The target is an HTH LytTR-type domain-containing protein from Bacillota.

Target sequence: MKVYIEKGKSEETEVYVYYKKMDKETKDLIDYVNQRIQTVVGYQNDRIHRILIKDIYYIEYVDEKTFLYLDHDVYLSHKKLYEWEKLLEESSFIRINKSTILNIHYLKSVRPLLSGRMEAKLMNGEHLIINRHYLSAFKKKFGL

Starting minibinder sequence: DEELTEEQAERYLRKLAVFLEAMYARVDEMRASGGVSEFEIAQFMFRARRAFHQQVEAEEAEEAERRRRQ

Backbone model:
């Protein structure tokens, strides 16, 4: 991969991606850039917040509500888990169990548990369980 | 991160099960009180799970260090 750096005249930094084939490496680069631009809505303390996709560590469905977990904060989402999975298709986000979508950018390490499950340690010190059913897709996306 | 033995994995899962039972019991109490929002409940669970795993990680690191010295 070659990188070209030029001083522009715009106040806003511009990103151009030139590619011959839309391969995994190119898709991952585009996803990385898009997550730093794209925002979604989250709710906290009766206020509406704009949240960058890159700041979401994981999304969890619990007690009939969907929550967005960031480094130190949590927000309520009005989107259902399947809507999140569709929105985040082809991204670093992947379903890891029936209730959780993980952003693998924040995955620090994984270790095996019993019954084909894995424990995922996140960069903020949280731990999540990857269920056996989702392990194949997880390994493919994580590069195992 | 060192791979867990079957015994170590069983111990972790038992500790996790005990913790989750206690956490959800507290969540049930919070809901019964009527003055706690689902957002506040989510924050409680987030912080509780984080604190639990910080403690577990510290205990595993101490155990791993003791094994290395033996």

All structures and binding outcomes here are computed predictions, with no experiment behind them.

## Round 1: M45Q+R50K

Predicted affinity for the target after M45Q+R50K was greatly reduced. In the starting design, binder Met45 lay against target Val62, while binder Arg50 hydrogen-bonded to the target's His72 and the backbone of Asp71 and Asn124. The variant could not be placed reliably, so neither change could be singled out. The starting design remained the reference.

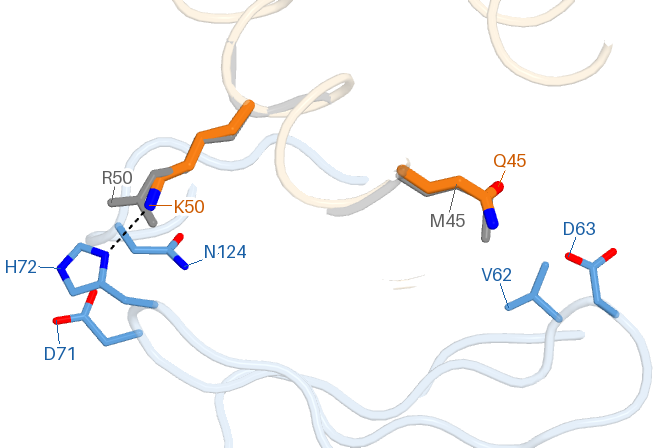
M45Q+R50K near target Val62, Asp71, His72 and Asn124, with old side chains gray, new ones orange and target residues blue. In every panel, a dashed line is a polar contact in that particular model; the discussion ignores those that don't recur across predictions.

## Round 2: F39I+F46M

F39I+F46M raised predicted affinity by a large margin. Binder Phe39 had touched target Gln44, Asn45 and Val74; isoleucine kept Gln44 and exchanged the others for Phe67, Tyr75 and Leu76. Binder Met46 retained the phenylalanine's target partners, Tyr69, His72, Asp73 and Glu126. Nearby, binder Gln43 gained a hydrogen bond to target Asp73, and binder Arg49 moved its salt bridge from target Glu60 to Glu126.

Replacing rigid rings with slimmer hydrophobic side chains probably let the second helix settle better against the target's strands. Both changes were carried into the new reference.

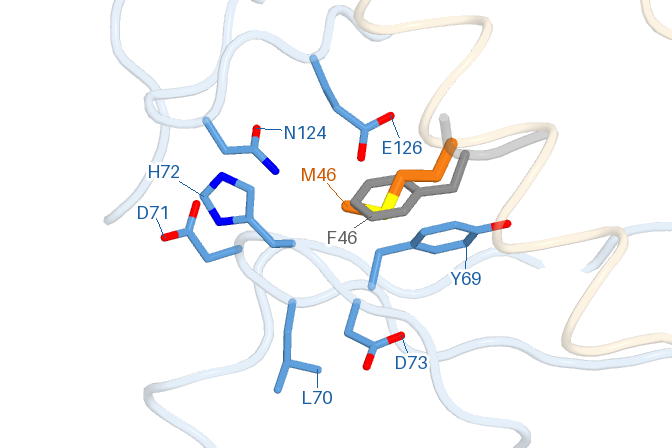
F46M among target Tyr69, His72, Asp73 and Glu126.

## Round 3: I39F+R50H

With I39F+R50H, the binder was expected to bind far less strongly than the reference, and no dependable complex emerged. The changes restored the ring at binder position 39 and shortened the side chain at 50. Since Phe39 had been accommodated in the starting design, suspicion fell on histidine, which may not reach the backbone of target Asp71 and Asn124, though it was not tested alone.

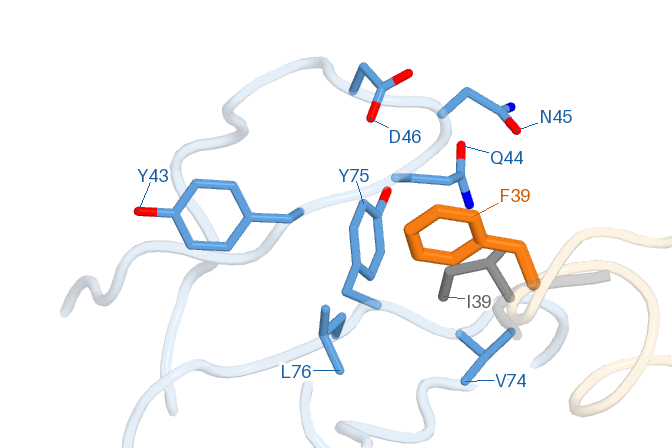
I39F beside target Gln44, Val74, Tyr75 and Leu76.

## Round 4: E38Y+M46L

The E38Y+M46L variant was predicted to bind less tightly than the reference. Binder Tyr38 kept the glutamate's contact with target Lys65 and added Phe67 and Leu76, while binder Leu46 met the same partners as methionine. These contacts did not explain the decline, and the extra packing brought no net benefit.

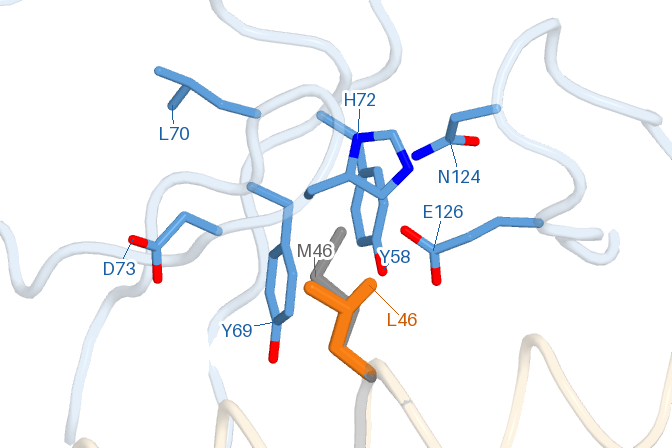
M46L with target Tyr69, His72, Asp73 and Glu126.

## Round 5: E10H+M46I

Computed affinity after E10H+M46I fell sharply. On the binder's first helix, His10 rested on target Leu114 as glutamate had. On the second, Ile46 kept target Tyr69 and picked up Val74, but lost His72, Asp73 and Glu126. The hydrogen bond from binder Gln43 to target Asp73 also disappeared. A short, beta-branched side chain seemed unable to span the patch that methionine covered.

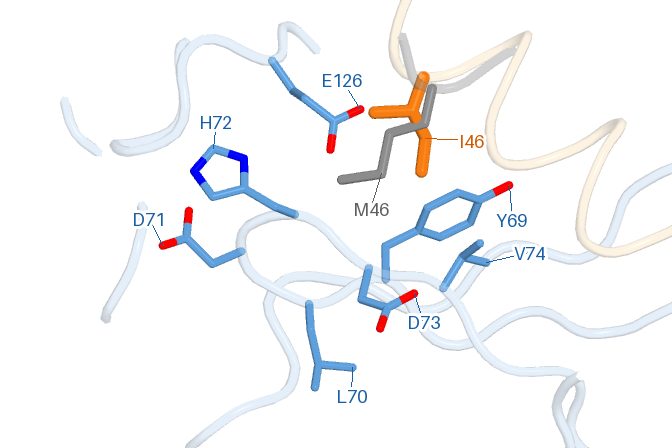
M46I near target Tyr69, His72, Val74 and Glu126.

## Round 6: H53T+E60W

H53T+E60W lowered modelled affinity substantially. Binder Thr53 still touched target His127, but binder Trp60 replaced a salt bridge to target Arg111 with packing against Arg111 and His127. Despite some new contacts elsewhere, binder Gln43 lost its bond to target Asp73, and binder Met46 left target Glu126. Aromatic bulk may have been a poor substitute for the charge pair.

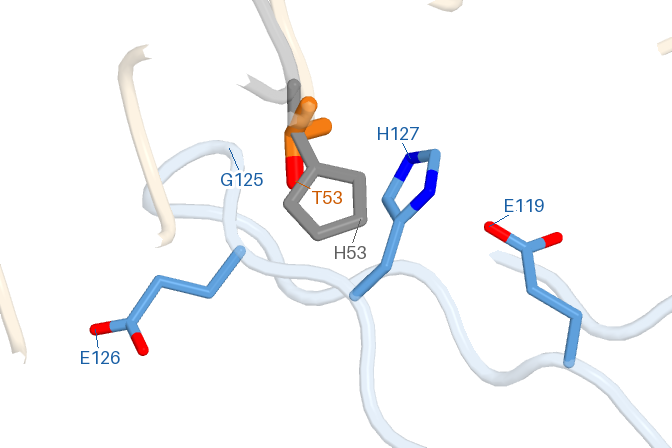
H53T beside target Glu119, Glu126 and His127.

## Round 7: L13D+Q43M

Once changed by L13D+Q43M, the binder was predicted to hold the target less strongly. Binder position 13 traded hydrophobic contact with target Leu114 for a salt bridge to Arg117. Binder Met43 lay against target Asp73 and Val74, but lacked the amide that had donated a hydrogen bond to Asp73. The new charge pair perhaps did not repay those losses.

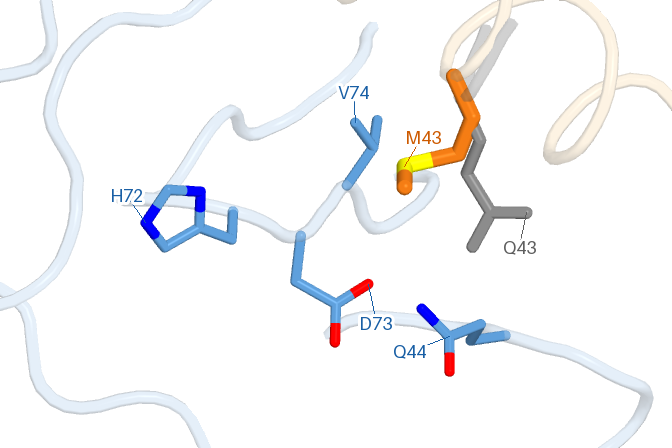
Q43M next to target Gln44, Asp73 and Val74.

## Round 8: H53N+E57Q

The H53N+E57Q variant bound far less tightly than the reference in the prediction. Both new side chains stayed in contact with target His127, but neutral Gln57 gave up the binder's salt bridge to target Lys121. Binder Gln43 also lost its hydrogen bond, and binder Arg49 swung from target Glu126 back to Glu60. The missing charge was a plausible contributor.

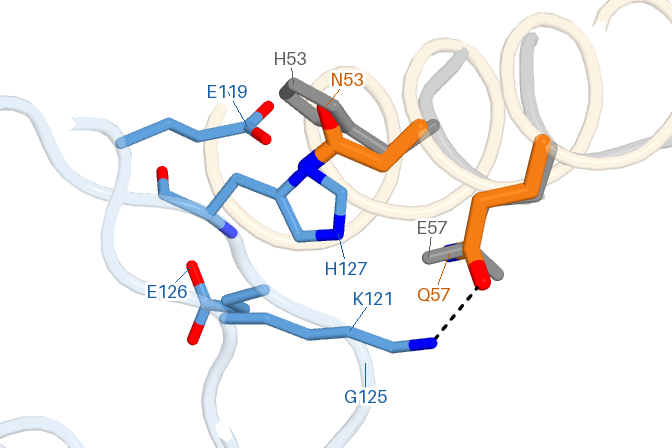
H53N+E57Q facing target Lys121, Glu126 and His127.

## Round 9: R50K+E57L

Expected affinity after R50K+E57L was much reduced, and the binder's position became uncertain. In the reference, binder Glu57 paired with target Lys121 and hydrogen-bonded to His127, neither of which leucine can do. Lysine at binder position 50 preserved the charge with fewer hydrogen-bond donors. Taken with the previous round, this suggested that the acid at 57 mattered.

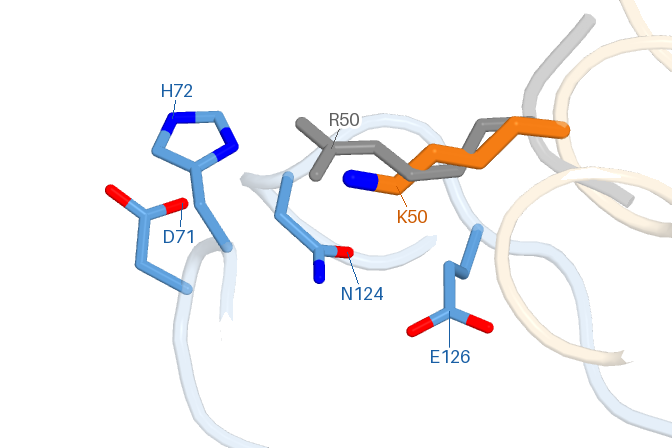
R50K near target Asp71, His72, Asn124 and Glu126.

## Round 10: L4I+L13W

L4I+L13W lowered predicted affinity. Binder Leu4 had leaned on target Arg111, whereas isoleucine found no lasting partner. Binder Trp13 left target Leu114 for Leu113, Arg117 and Ile129. The large ring reached more of the surface, but that apparently did not make up for the packing of the original leucines.

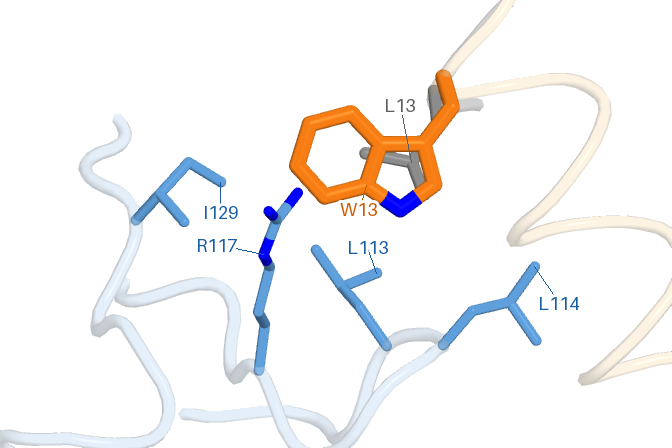
L13W among target Leu113, Leu114, Arg117 and Ile129.

## Round 11: L13I+R50K

With L13I+R50K, the binder was expected to bind about as strongly as the reference, which stayed in place. Binder Ile13 preserved the contact with target Leu114. Binder Lys50 kept hydrogen bonds to target His72 and the Asp71 backbone, although it now only rested against Asn124. Lysine could evidently serve here, so it was unlikely to explain rounds 1 and 9 by itself.

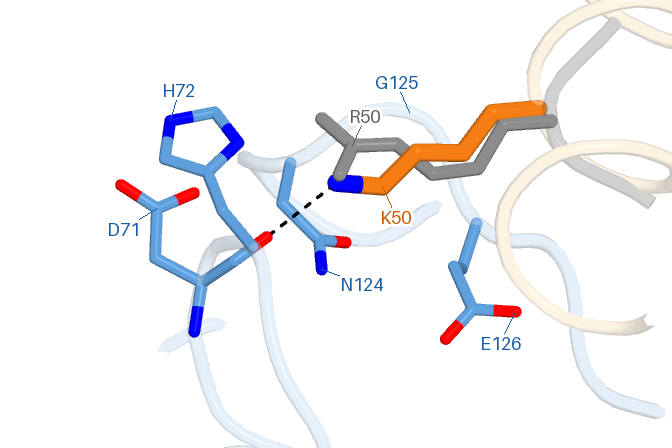
R50K with target Asp71, His72, Asn124 and Glu126.

## Round 12: I39L+M46S

The I39L+M46S variant was computed to bind far less tightly, with no trustworthy placement on the target. Leucine altered the shape of the binder side chain facing target Phe67, Tyr75 and Leu76, and serine removed most of the one spanning target Tyr69 and Glu126. Lost hydrophobic packing was a reasonable guess at the cause.

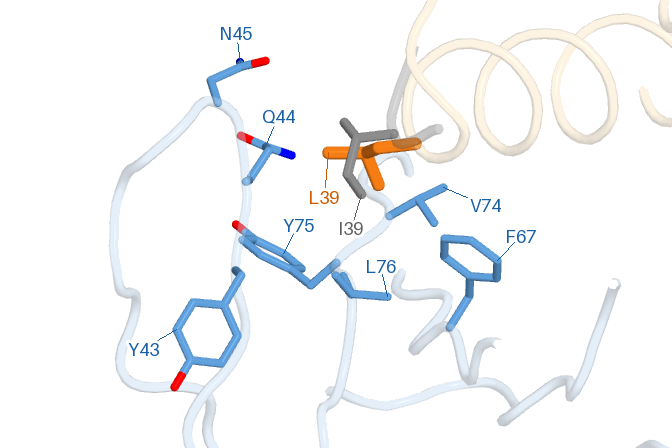
I39L beside target Gln44, Phe67, Tyr75 and Leu76.

## Round 13: R50K+Q54K

Predicted affinity after R50K+Q54K improved, and this variant became the reference. Binder Lys50 hydrogen-bonded to the backbone of target Asp71 and lay against Asn124 and Glu126, without arginine's bonds to His72 and Asn124. Binder position 54 made no persistent contact before or after. The contacts therefore did not account for the gain, although extra positive charge might have suited this acidic part of the target.

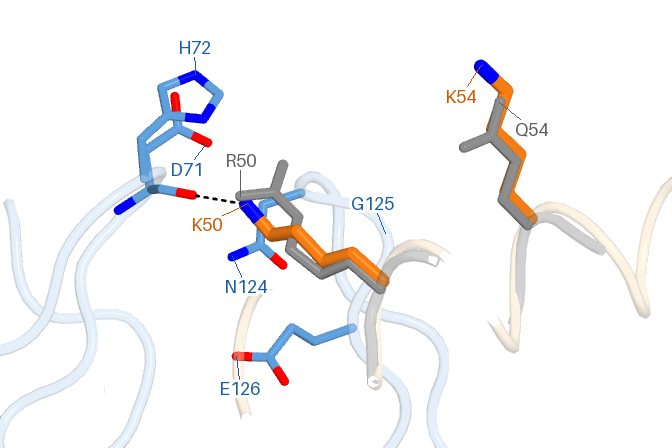
R50K+Q54K shown with target Asp71, His72, Asn124 and Glu126.

## Round 14: L13V+M46R

L13V+M46R reduced computed affinity relative to the new reference. Binder Val13 lost target Leu114 and only grazed Arg117. Binder Arg46 formed a salt bridge with target Glu126 and hydrogen bonds to the backbone of Leu70 and Asp71, but left His72 and Asp73. Meanwhile binder Arg49 lost its own bridge to target Glu126, and binder Gln43 its bond to target Asp73. The new arginine may have displaced as much as it added.

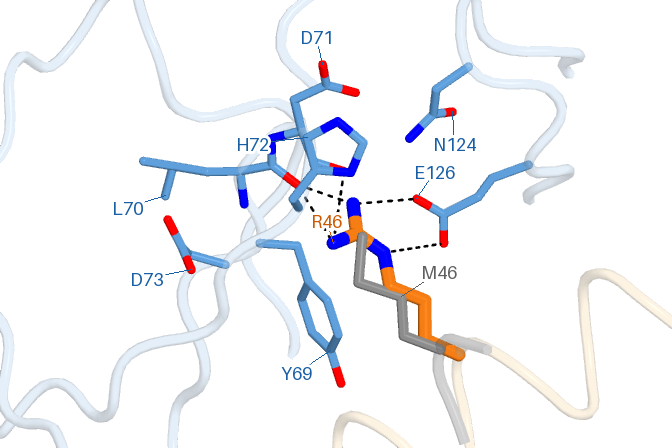
M46R among target Tyr69, Leu70, Asp71 and Glu126.

## Round 15: L4V+R49L

Carrying L4V+R49L, the binder was predicted to bind much less strongly, and its docking was left unresolved. Valine shortened the binder side chain that had touched target Arg111. Binder Arg49 had hydrogen-bonded to target Tyr58 and paired with Glu126, and leucine could do neither. That polar loss looked the more serious, though the changes were not separated.

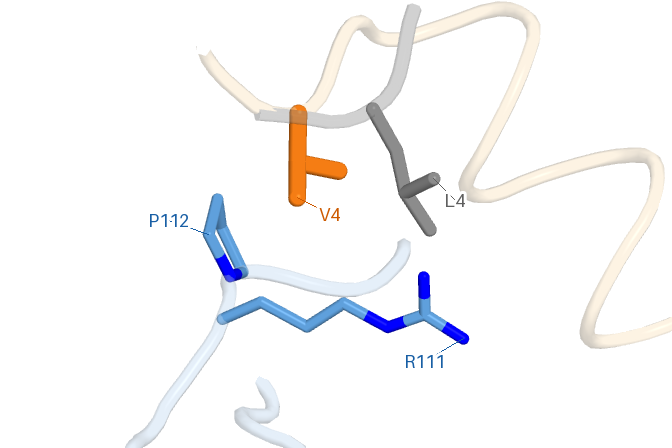
L4V beside target Arg111 and Pro112.

## Round 16: E10R+M45Q

The E10R+M45Q variant was predicted to bind more tightly than the reference and replaced it. Binder Arg10 lay on target Leu114 as glutamate had, and neither residue at binder position 45 had a stable target partner. Elsewhere, binder Ala9 and Glu57 gained packing with target Leu113 and Lys121, respectively. Against that, binder Leu4 left target Arg111, and binder Glu38 approached the like charge of target Asp63. The changed residues' own contacts offered no explanation; a small resettling of the helices may have helped.

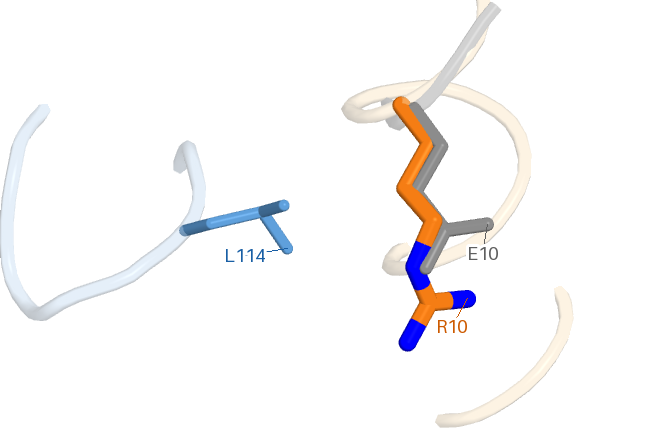
E10R next to target Leu114.

## Round 17: Y12R+R49A

Modelled affinity after Y12R+R49A dropped steeply, leaving no reliable binding arrangement. Binder Tyr12 had rested on target Leu113 and Glu119 and hydrogen-bonded to the latter, a fit that flexible arginine might not reproduce. Alanine removed binder Arg49's links to target Tyr58 and Glu126. As in round 15, losing that arginine accompanied a large decline, again alongside another change.

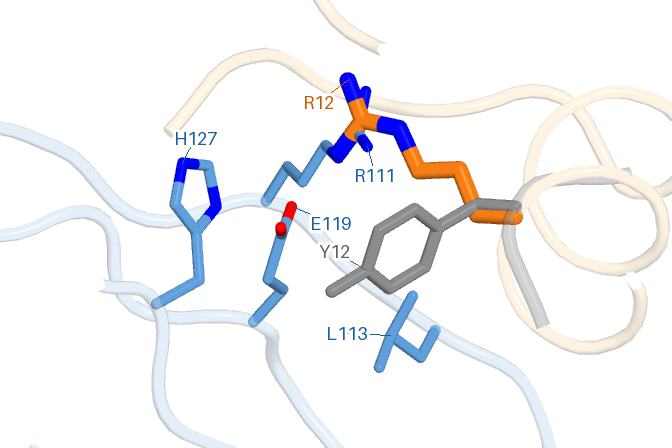
Y12R, laid onto the earlier design's pose, near target Arg111, Leu113, Glu119 and His127.

## Round 18: R31K+K50N

R31K+K50N lowered expected affinity. Binder Lys31 maintained the salt bridge to target Asp63. Binder Asn50, however, lost the hydrogen bond to the target's Asp71 backbone and merely brushed Asn124, Gly125 and Glu126. The likelier cause was that a short, neutral side chain could not engage these loops as lysine had.

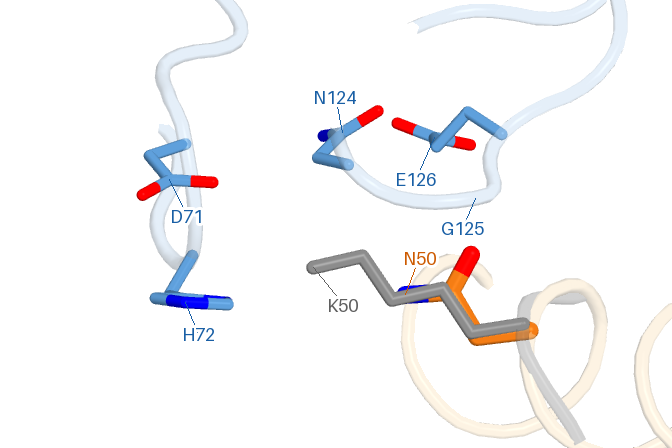
K50N with target Asp71, Asn124, Gly125 and Glu126.

## Round 19: Q43H+H53L

With Q43H+H53L, the binder was predicted to bind far less strongly and could not be positioned with confidence. In the reference, binder Gln43 hydrogen-bonded to target Asp73 and touched Val74, while binder His53 lay against target His127. Disturbing both places along the second helix may have been too much, and the reference was kept.

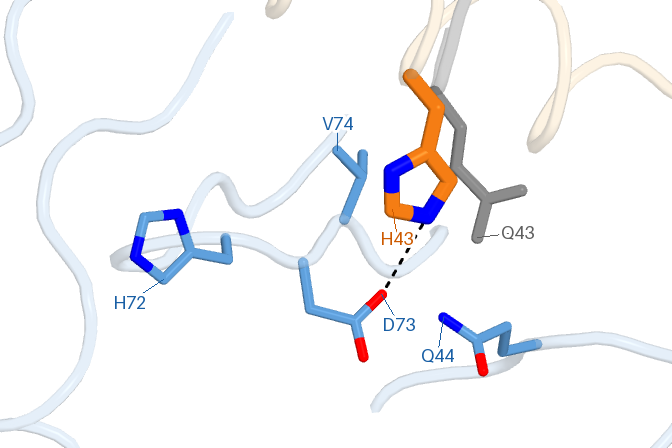
Q43H near target Gln44, His72, Asp73 and Val74.

## The resulting design

The best design was the reference from round 16, carrying E10R+F39I+M45Q+F46M+R50K+Q54K. It was predicted to bind far better than the start, with a confidently modelled interface.

Final sequence: DEELTEEQARRYLRKLAVFLEAMYARVDEMRASGGVSEIEIAQFQMRARKAFHKQVEAEEAEEAERRRRQ

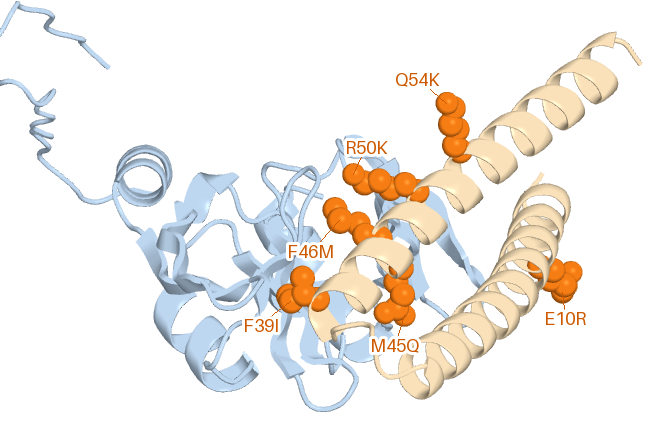
The whole final complex, with the target pale blue, the binder pale orange and side chains that differ from the start as orange spheres.

## What this target wants

Because changes came in pairs, the preferences of single positions are inferences. The predictions favored a second helix with moderately sized hydrophobic side chains: binder Ile39 against target Phe67, Tyr75 and Leu76, and a long, unbranched Met46 reaching across target Tyr69, His72, Asp73 and Glu126. Between them, binder Ala42 sat on target Phe67 and Val74.

Around that core, they favored matched polar partners. Binder Gln43 bonded to target Asp73, binder Arg49 to target Tyr58 and Glu126, and a long, positive side chain at binder position 50 to the target's Asp71 backbone. Farther along, binder His53 met target His127, and the binder's acidic Glu57 and Glu60 paired with target Lys121 and Arg111. On the first helix, the favored pattern was Tyr12 against target Leu113 and Glu119, leucine or isoleucine at 13 against target Leu114, and a positive residue at 31 opposite target Asp63.

The predictions went against variants that removed the charges at binder positions 49, 57 or 60, shortened 50, replaced Gln43 or His53, drew 13 away from target Leu114, or put a branched, tiny or charged residue at 46. Added aromatic bulk or a new salt bridge was no guarantee of better predicted binding, especially where existing interactions were given up for it.